# Reviewing nanobody variants against bacterial ClpP

The starting design is a 124-residue nanobody modelled against the proteolytic subunit of the bacterial ATP-dependent Clp protease (ClpP). Its CDR1 and CDR2 rest on the target's strands, while CDR3 runs alongside one strand and reaches the N-terminal helix.

Target sequence: MIIAQILFLQSEDPEKDINVYINTPGGSVTSGLAIYDTMQFVKPDIATYCVGQAASMGALLLAAGSKGKRFALPHARIMIHQPWGGVQGAAEDIHIQAREILRLRDKINELIAKHTNQPLEKVRKDTDRDYFMNAEEAKEYGVIDTVIYPKEEQK

Starting nanobody: EVQLVESGGGVVQPGGSLRLSCAASGFSISNADLYWYRQAAGIERELIASINLLGITDYVDSVKGRFTISRDNSENTMYLQMNSLRAEDTGLYYCTAQLPSEFGDIFLGGDTYWGQGTLVTVSS

Co-folded model of the target and the binder:
Amino acid sequence: MIIAQILFLQSEDPEKDINVYINTPGGSVTSGLAIYDTMQFVKPDIATYCVGQAASMGALLLAAGSKGKRFALPHARIMIHQPWGGVQGAAEDIHIQAREILRLRDKINELIAKHTNQPLEKVRKDTDRDYFMNAEEAKEYGVIDTVIYPKEEQK
Amino acid sequence: EVQLVESGGGVVQPGGSLRLSCAASGFSISNADLYWYRQAAGIERELIASINLLGITDYVDSVKGRFTISRDNSENTMYLQMNSLRAEDTGLYYCTAQLPSEFGDIFLGGDTYWGQGTLVTVSS
């Protein structure tokens, strides 16, 4: 369980950065927020690295790394979007689930705006549909701080 | 069986140089985050240099510009080149490896393995 591992790494050395390598198409919003909260809770800085893709909740976790310690490899693909879902049931059950999805959308957009320093209204517009970025675009948007280039391509 | 064995420590005059080696067995160093710690007498261990599995290095301010961490994947060995040594660099130097564990689509450090340490003494 990743949350338990983050807490374990803190207990081993609370001054050592925790490296988090992300290659995910996304996942559960609630699981992602639990990881997010743990990352913000622990004392060590969190260095995040996108290696391949960071989509949906993966992009939030990437952006939630410690300031100056958020990275992507040059061909990484980063994507932000609103949460989506489907439910079946009586009309009232569908209505309840829709309200919850909208609450999560608002919260996720607030967190993305916080960590990217983008205006909330821009984030709301950008996440209305799938919003793809390459590594340099993600840096410009504020999701990451540095694109990592191989040594032989250093400039 | 995971093992890390440091070597290259010794006695050196201030301003001198040493190269420490950390030979790994039981895993590939290319798959690990790697670290050098040092411990002076009566003081807690101090992280001084790191190289992660992507090759990104970091150093504590007191050794920046003087120490260089590197690795040779073909020899499965990490190195610490120590130049312009000072008396305060005296201590027991440990290498460590942290093997990433997979948690779905996210990887982060798993178990940490330590070497036995190699003694560096800087004295005139």

Numbering is sequential along each chain, not an antibody scheme. Binder Asp33 hydrogen bonds to target Asn19 and Tyr21, and CDR2 covers target Tyr21, Tyr49 and nearby hydrophobic residues. In CDR3, Asp105 and Phe107 pair with the target's backbone, while Phe103, Ile106 and Leu108 lean on the helix.

All structures and outcomes here are computed, so a change in binding is a prediction rather than a measurement. Each step modifies the reference, meaning the best design so far, and is compared with it.

## 1. D105S

D105S, in CDR3, is predicted to be harmful and is not kept. Serine retains the backbone hydrogen bond with target Asn23 and still touches Thr24, but loses aspartate's hydrogen bond to that threonine. Binder Leu108 also leaves target Ile2. Either loss could contribute, though neither is established as the cause.

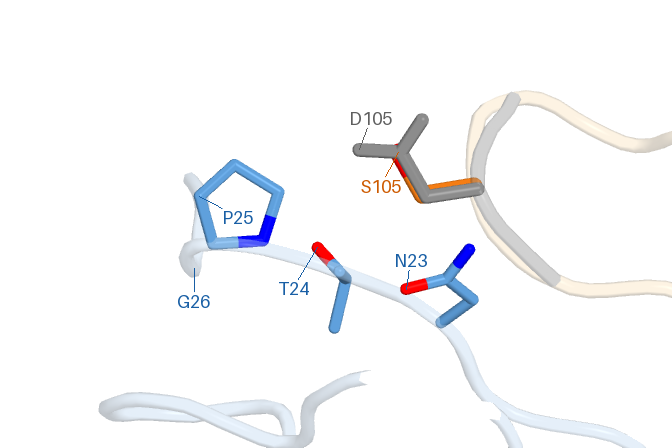
D105S beside target Asn23 and Thr24, with the old side chain gray, the new one orange and target residues blue. These views use one predicted model apiece and draw its polar contacts as dashes; the discussion ignores those that don't recur across predictions.

## 2. L53Y

With L53Y in CDR2, predicted affinity falls sharply, and the reference stands. Leucine lies against target Tyr21, whereas the variant cannot be placed reliably on the target. The larger, rigid ring may not fit, but there are no dependable contacts to confirm this.

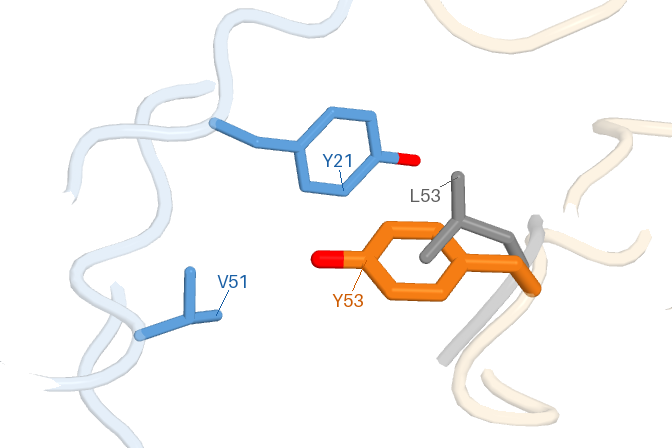
L53Y laid onto the reference pose, near target Tyr21 and Val51.

## 3. I106Y

The CDR3 change I106Y is predicted to be helpful and enters the reference. Isoleucine touches only target Ile2. Tyrosine keeps that contact and extends to Ile22, Thr24 and Leu61, suggesting that its ring fills a largely hydrophobic recess beyond the shorter side chain's reach.

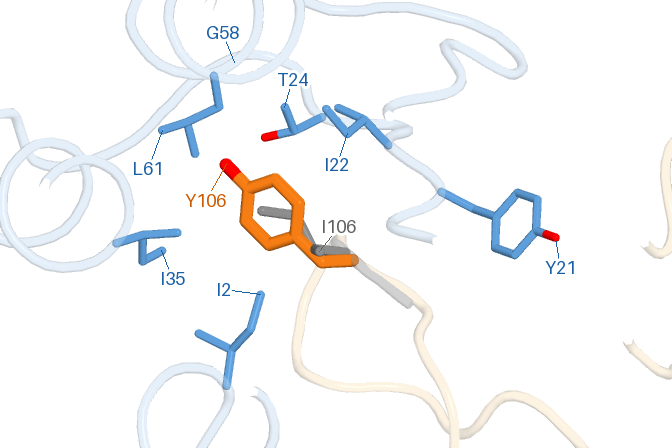
I106Y among target Ile2, Ile22, Thr24 and Leu61.

## 4. D105A

D105A is predicted to be harmless but offers no gain, so Asp105 stays. Alanine only grazes target Asn23 and Thr24, where aspartate makes hydrogen bonds. Meanwhile binder Tyr106 gains target Ile35, and binder Phe103 loses target Met1. Aspartate's bonds thus seem dispensable, at least with Tyr106 present. The contacts do not explain why serine fares worse in the earlier background.

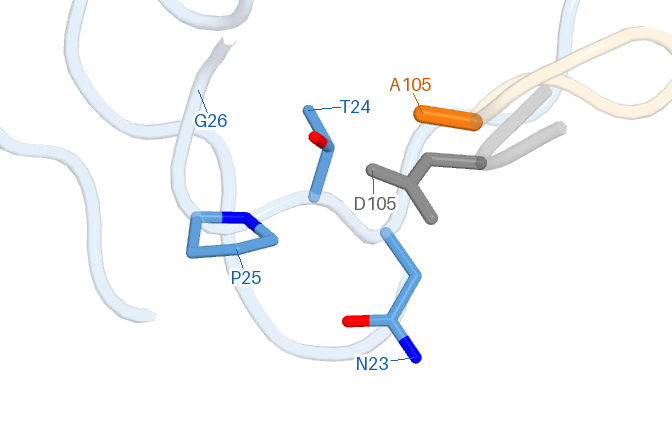
D105A beside target Asn23, Thr24, Pro25 and Gly26.

## 5. I56V

Predicted affinity rises with I56V in CDR2, and the change is carried forward alongside Tyr106. Valine keeps isoleucine's contacts with target Phe71 and Ile148 and adds Tyr49. Being one carbon smaller may let it settle more closely into this hydrophobic patch.

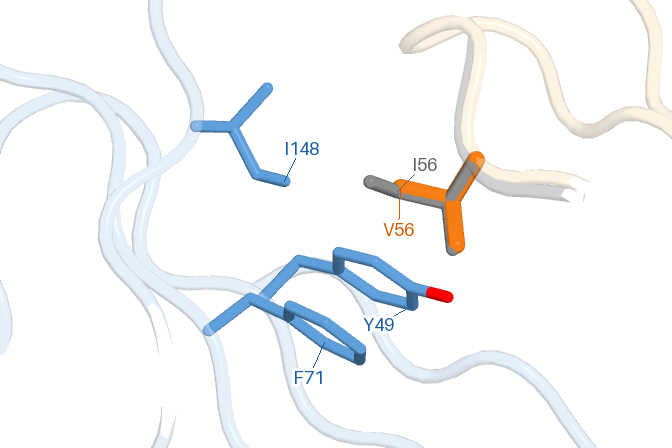
I56V against target Tyr49, Phe71 and Ile148.

## 6. Q98W and Y106M

The variant combining Q98W and Y106M, both in CDR3, is predicted to bind far worse and is dropped. Gln98 hydrogen bonds to target Lys16, which tryptophan hardly contacts. Met106 keeps target Leu61 and reaches Ile35, but gives up Ile2, Ile22 and Thr24. Contacts also shift in CDR2, where Val56 loses target Tyr49. The cost cannot be assigned to either change alone.

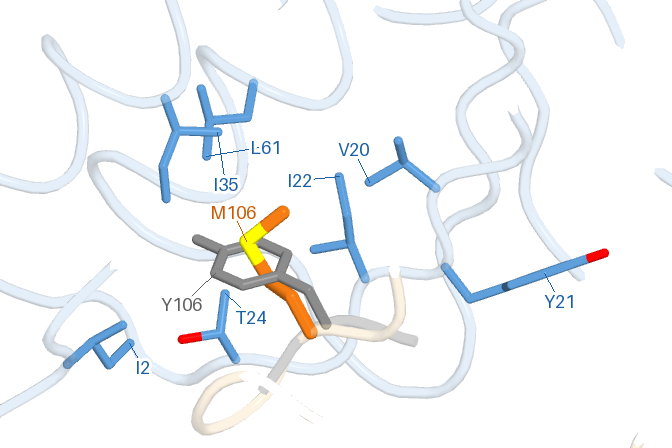
Y106M among target Ile2, Ile22, Thr24, Ile35 and Leu61.

## 7. Y106I

Restoring the starting residue through Y106I lowers predicted affinity, so tyrosine remains. Isoleucine again reaches only target Ile2, leaving Ile22, Thr24 and Leu61 behind. This mirrors step 3 and indicates that the ring's advantage persists with Val56 in place.

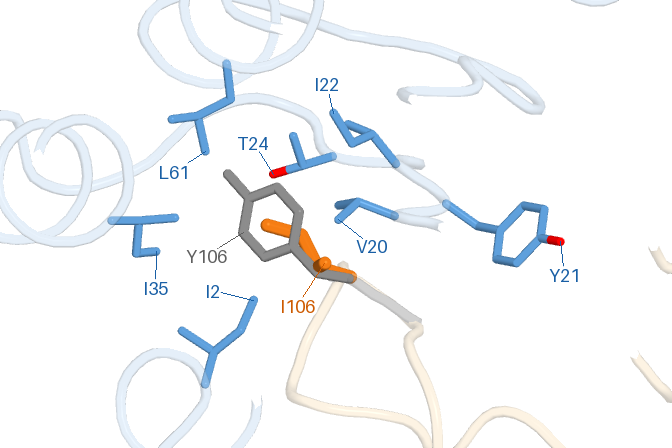
Y106I among target Ile2, Ile22, Thr24 and Leu61.

## 8. Y106V

Y106V is predicted to be harmful, leaving the reference unchanged. Of tyrosine's partners, valine retains only target Ile2, and nearby binder Leu108 loses target Ile2 and Val20. Both branched aliphatic residues appear too short for this recess, so hydrophobicity alone is probably insufficient.

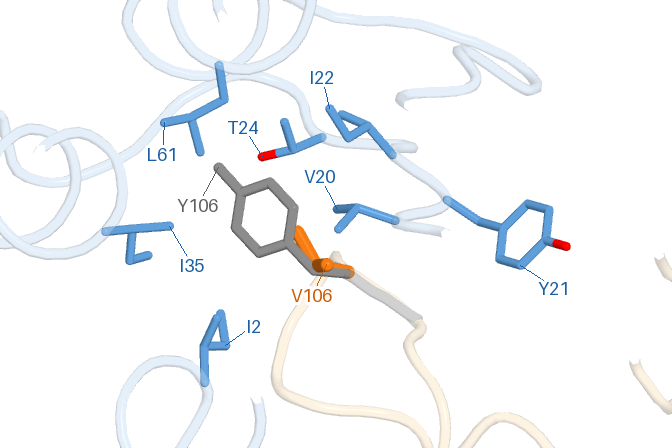
Y106V near target Ile2, Val20, Ile22 and Leu61.

## 9. D33N and Y35H

Together, the CDR1 changes D33N and Y35H bring a large fall in predicted affinity, and neither is kept. Asn33 preserves the hydrogen bond to target Tyr21 but loses the one to Asn19. His35 rests against target Lys16, as tyrosine does. Elsewhere, binder Gln98 loses its bond to Lys16, and binder Leu54 and Leu108 shed contacts. A disturbed polar network is plausible, but the two changes are not separated.

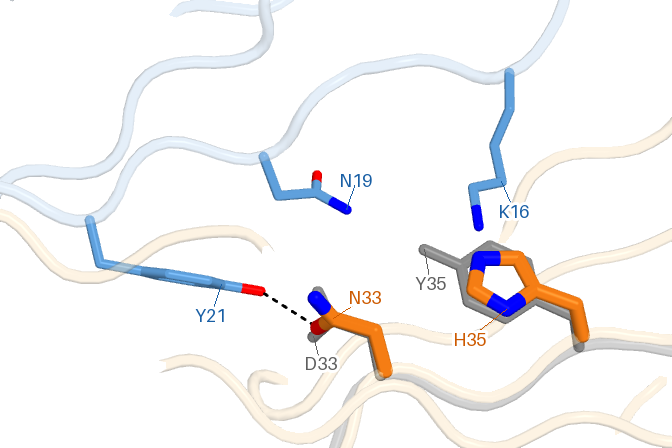
D33N and Y35H facing target Lys16, Asn19 and Tyr21.

## 10. D33E

The D33E variant is predicted to bind worse and is set aside. Glutamate keeps the charge and the hydrogen bonds to target Asn19 and Tyr21, and the backbone of binder Leu53 gains a bond to Tyr21. However, binder Leu54 loses target Ile148, and binder Val56 loses target Tyr49. Accommodating the longer side chain may nudge CDR2 off its patch.

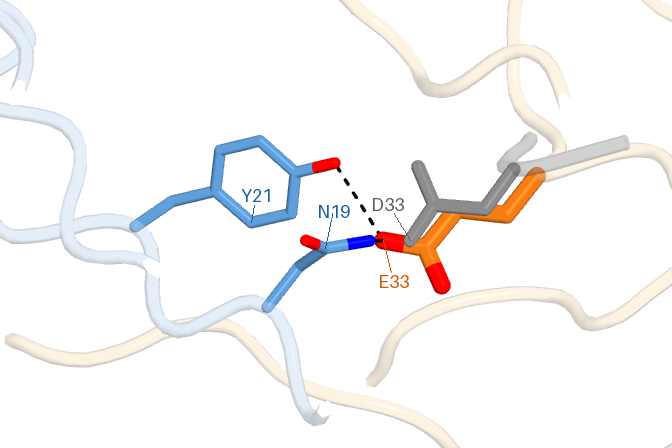
D33E facing target Asn19 and Tyr21.

## 11. N52Y

N52Y in CDR2 leaves predicted affinity about level and is not adopted. Asparagine hydrogen bonds to target Tyr49, while tyrosine lies against target Asn19 instead. Binder Asp33 and Val56 lose their packing with target Tyr21 and Tyr49, respectively. The new contact may offset these losses, and the hydrogen bond does not appear essential.

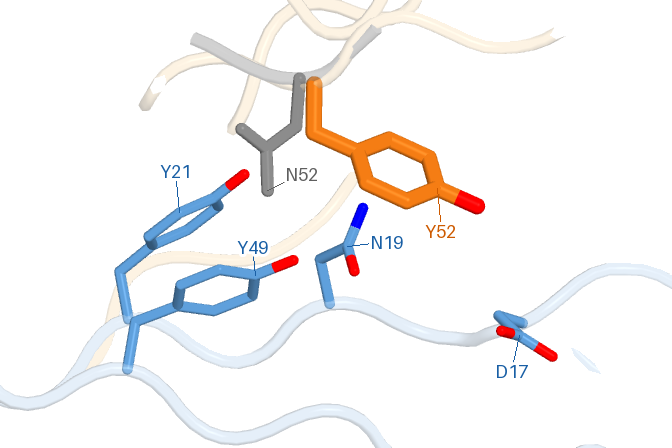
N52Y near target Asn19, Tyr21 and Tyr49.

## 12. Y35W and D58N

Pairing Y35W in CDR1 with D58N in CDR2 is predicted to be neutral, so the reference holds. Trp35 meets target Lys16 as tyrosine does. Asn58 removes a negative charge near target Asp17 but finds no stable partner. Binder Pro100 gains target Tyr21, while hydrogen bonds from binder Gln98 to target Lys16 and binder Gly109 to target Gln5 disappear. Gains and losses may cancel.

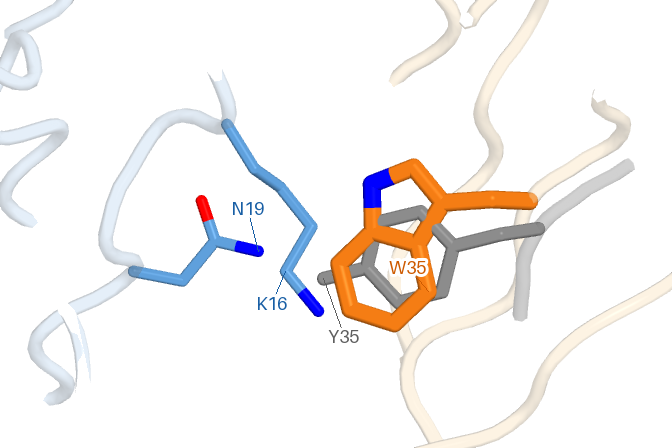
Y35W beside target Lys16 and Asn19.

## 13. D33L

D33L is predicted to be very harmful, and Asp33 is retained. No trustworthy binding arrangement emerges for the variant. Leucine resembles aspartate in shape, but its side chain cannot hydrogen bond to target Asn19 or Tyr21, which suggests that polarity matters here as well as length.

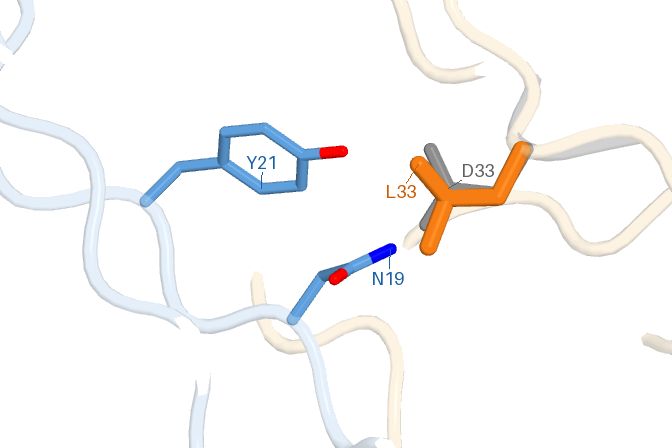
D33L superimposed on the reference pose, beside target Asn19 and Tyr21.

## 14. D33F and D105L

Predicted affinity drops steeply when D33F and D105L are combined, and both are discarded. Hydrophobic side chains replace aspartates that bond to target Asn19 and Tyr21 from CDR1 and to Asn23 and Thr24 from CDR3. The variant's placement is too uncertain to read new contacts. Step 13 makes position 33 a likely contributor, but Leu105 is not tested alone.

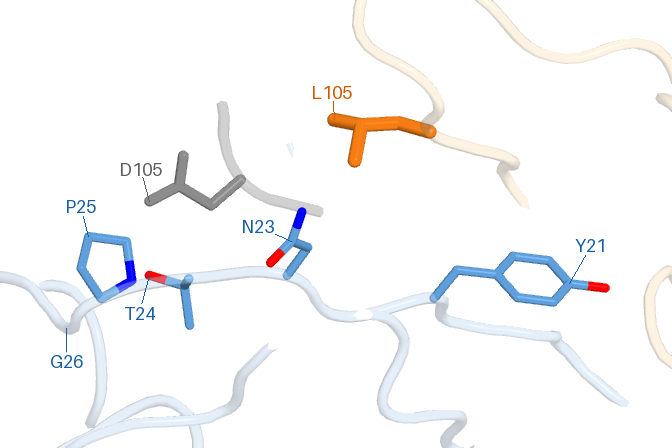
D105L laid onto the reference pose, near target Asn23, Thr24 and Pro25.

## 15. N52S and F107W

With N52S in CDR2 and F107W in CDR3, the nanobody is predicted to bind better and becomes the reference. Ser52 preserves the hydrogen bond to target Tyr49. Trp107 keeps phenylalanine's backbone pairing and packing with target Tyr21, and its broader ring also reaches Asn23.

Binder Asp58 gains a salt bridge with target Lys69, binder Leu53 a backbone hydrogen bond to Tyr21, and binder Asp33 closer contact with Asn19. Contacts with target Leu9 and Gln5 from binder Leu108 and Gly109 are lost. The benefit could come from either change or from the interface resettling around both.

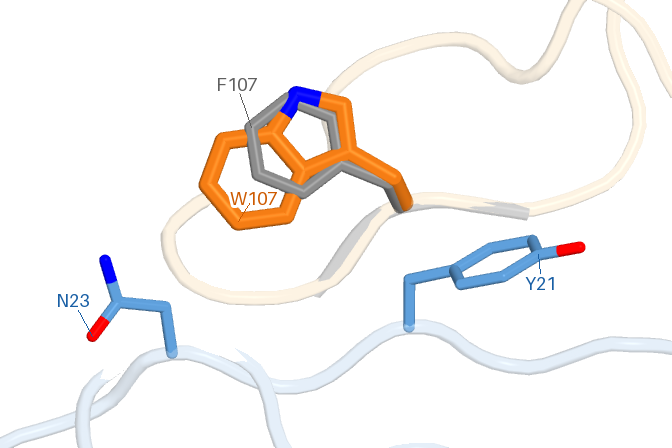
F107W against target Tyr21 and Asn23.

## The best design and what the target favors

The best design carries N52S, I56V, I106Y and F107W. It is predicted to bind far better than the start, and its interface is modelled with confidence.

Final nanobody: EVQLVESGGGVVQPGGSLRLSCAASGFSISNADLYWYRQAAGIERELIASISLLGVTDYVDSVKGRFTISRDNSENTMYLQMNSLRAEDTGLYYCTAQLPSEFGDYWLGGDTYWGQGTLVTVSS

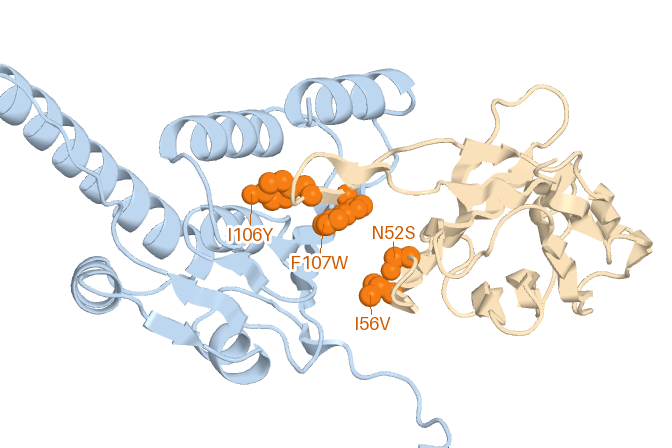
The final complex, with the target pale blue, the binder pale orange and side chains that differ from the start as orange spheres.

The predictions favor a binder centered on the target strand from Asn19 to Thr24. At binder position 33 they prefer aspartate, bonded to target Asn19 and Tyr21. At 106 they prefer tyrosine, which spans target Ile2, Ile22, Thr24 and Leu61. An aromatic residue at 107 lies along the strand, while binder Phe103 and Leu108, never varied here, cover the helix.

In CDR2, the favored arrangement is Leu53 against target Tyr21 and a compact Val56 against target Tyr49, Phe71 and Ile148. Binder Ser52 and Trp107 are supported only as a pair. Position 52 tolerates different sizes, while 105 gives mixed results.

The predictions argue against lengthening Asp33 or making it hydrophobic, placing tyrosine at 53, or shortening 106 to a branched aliphatic residue. They also disfavor combining Q98W with Y106M, or D33N with Y35H.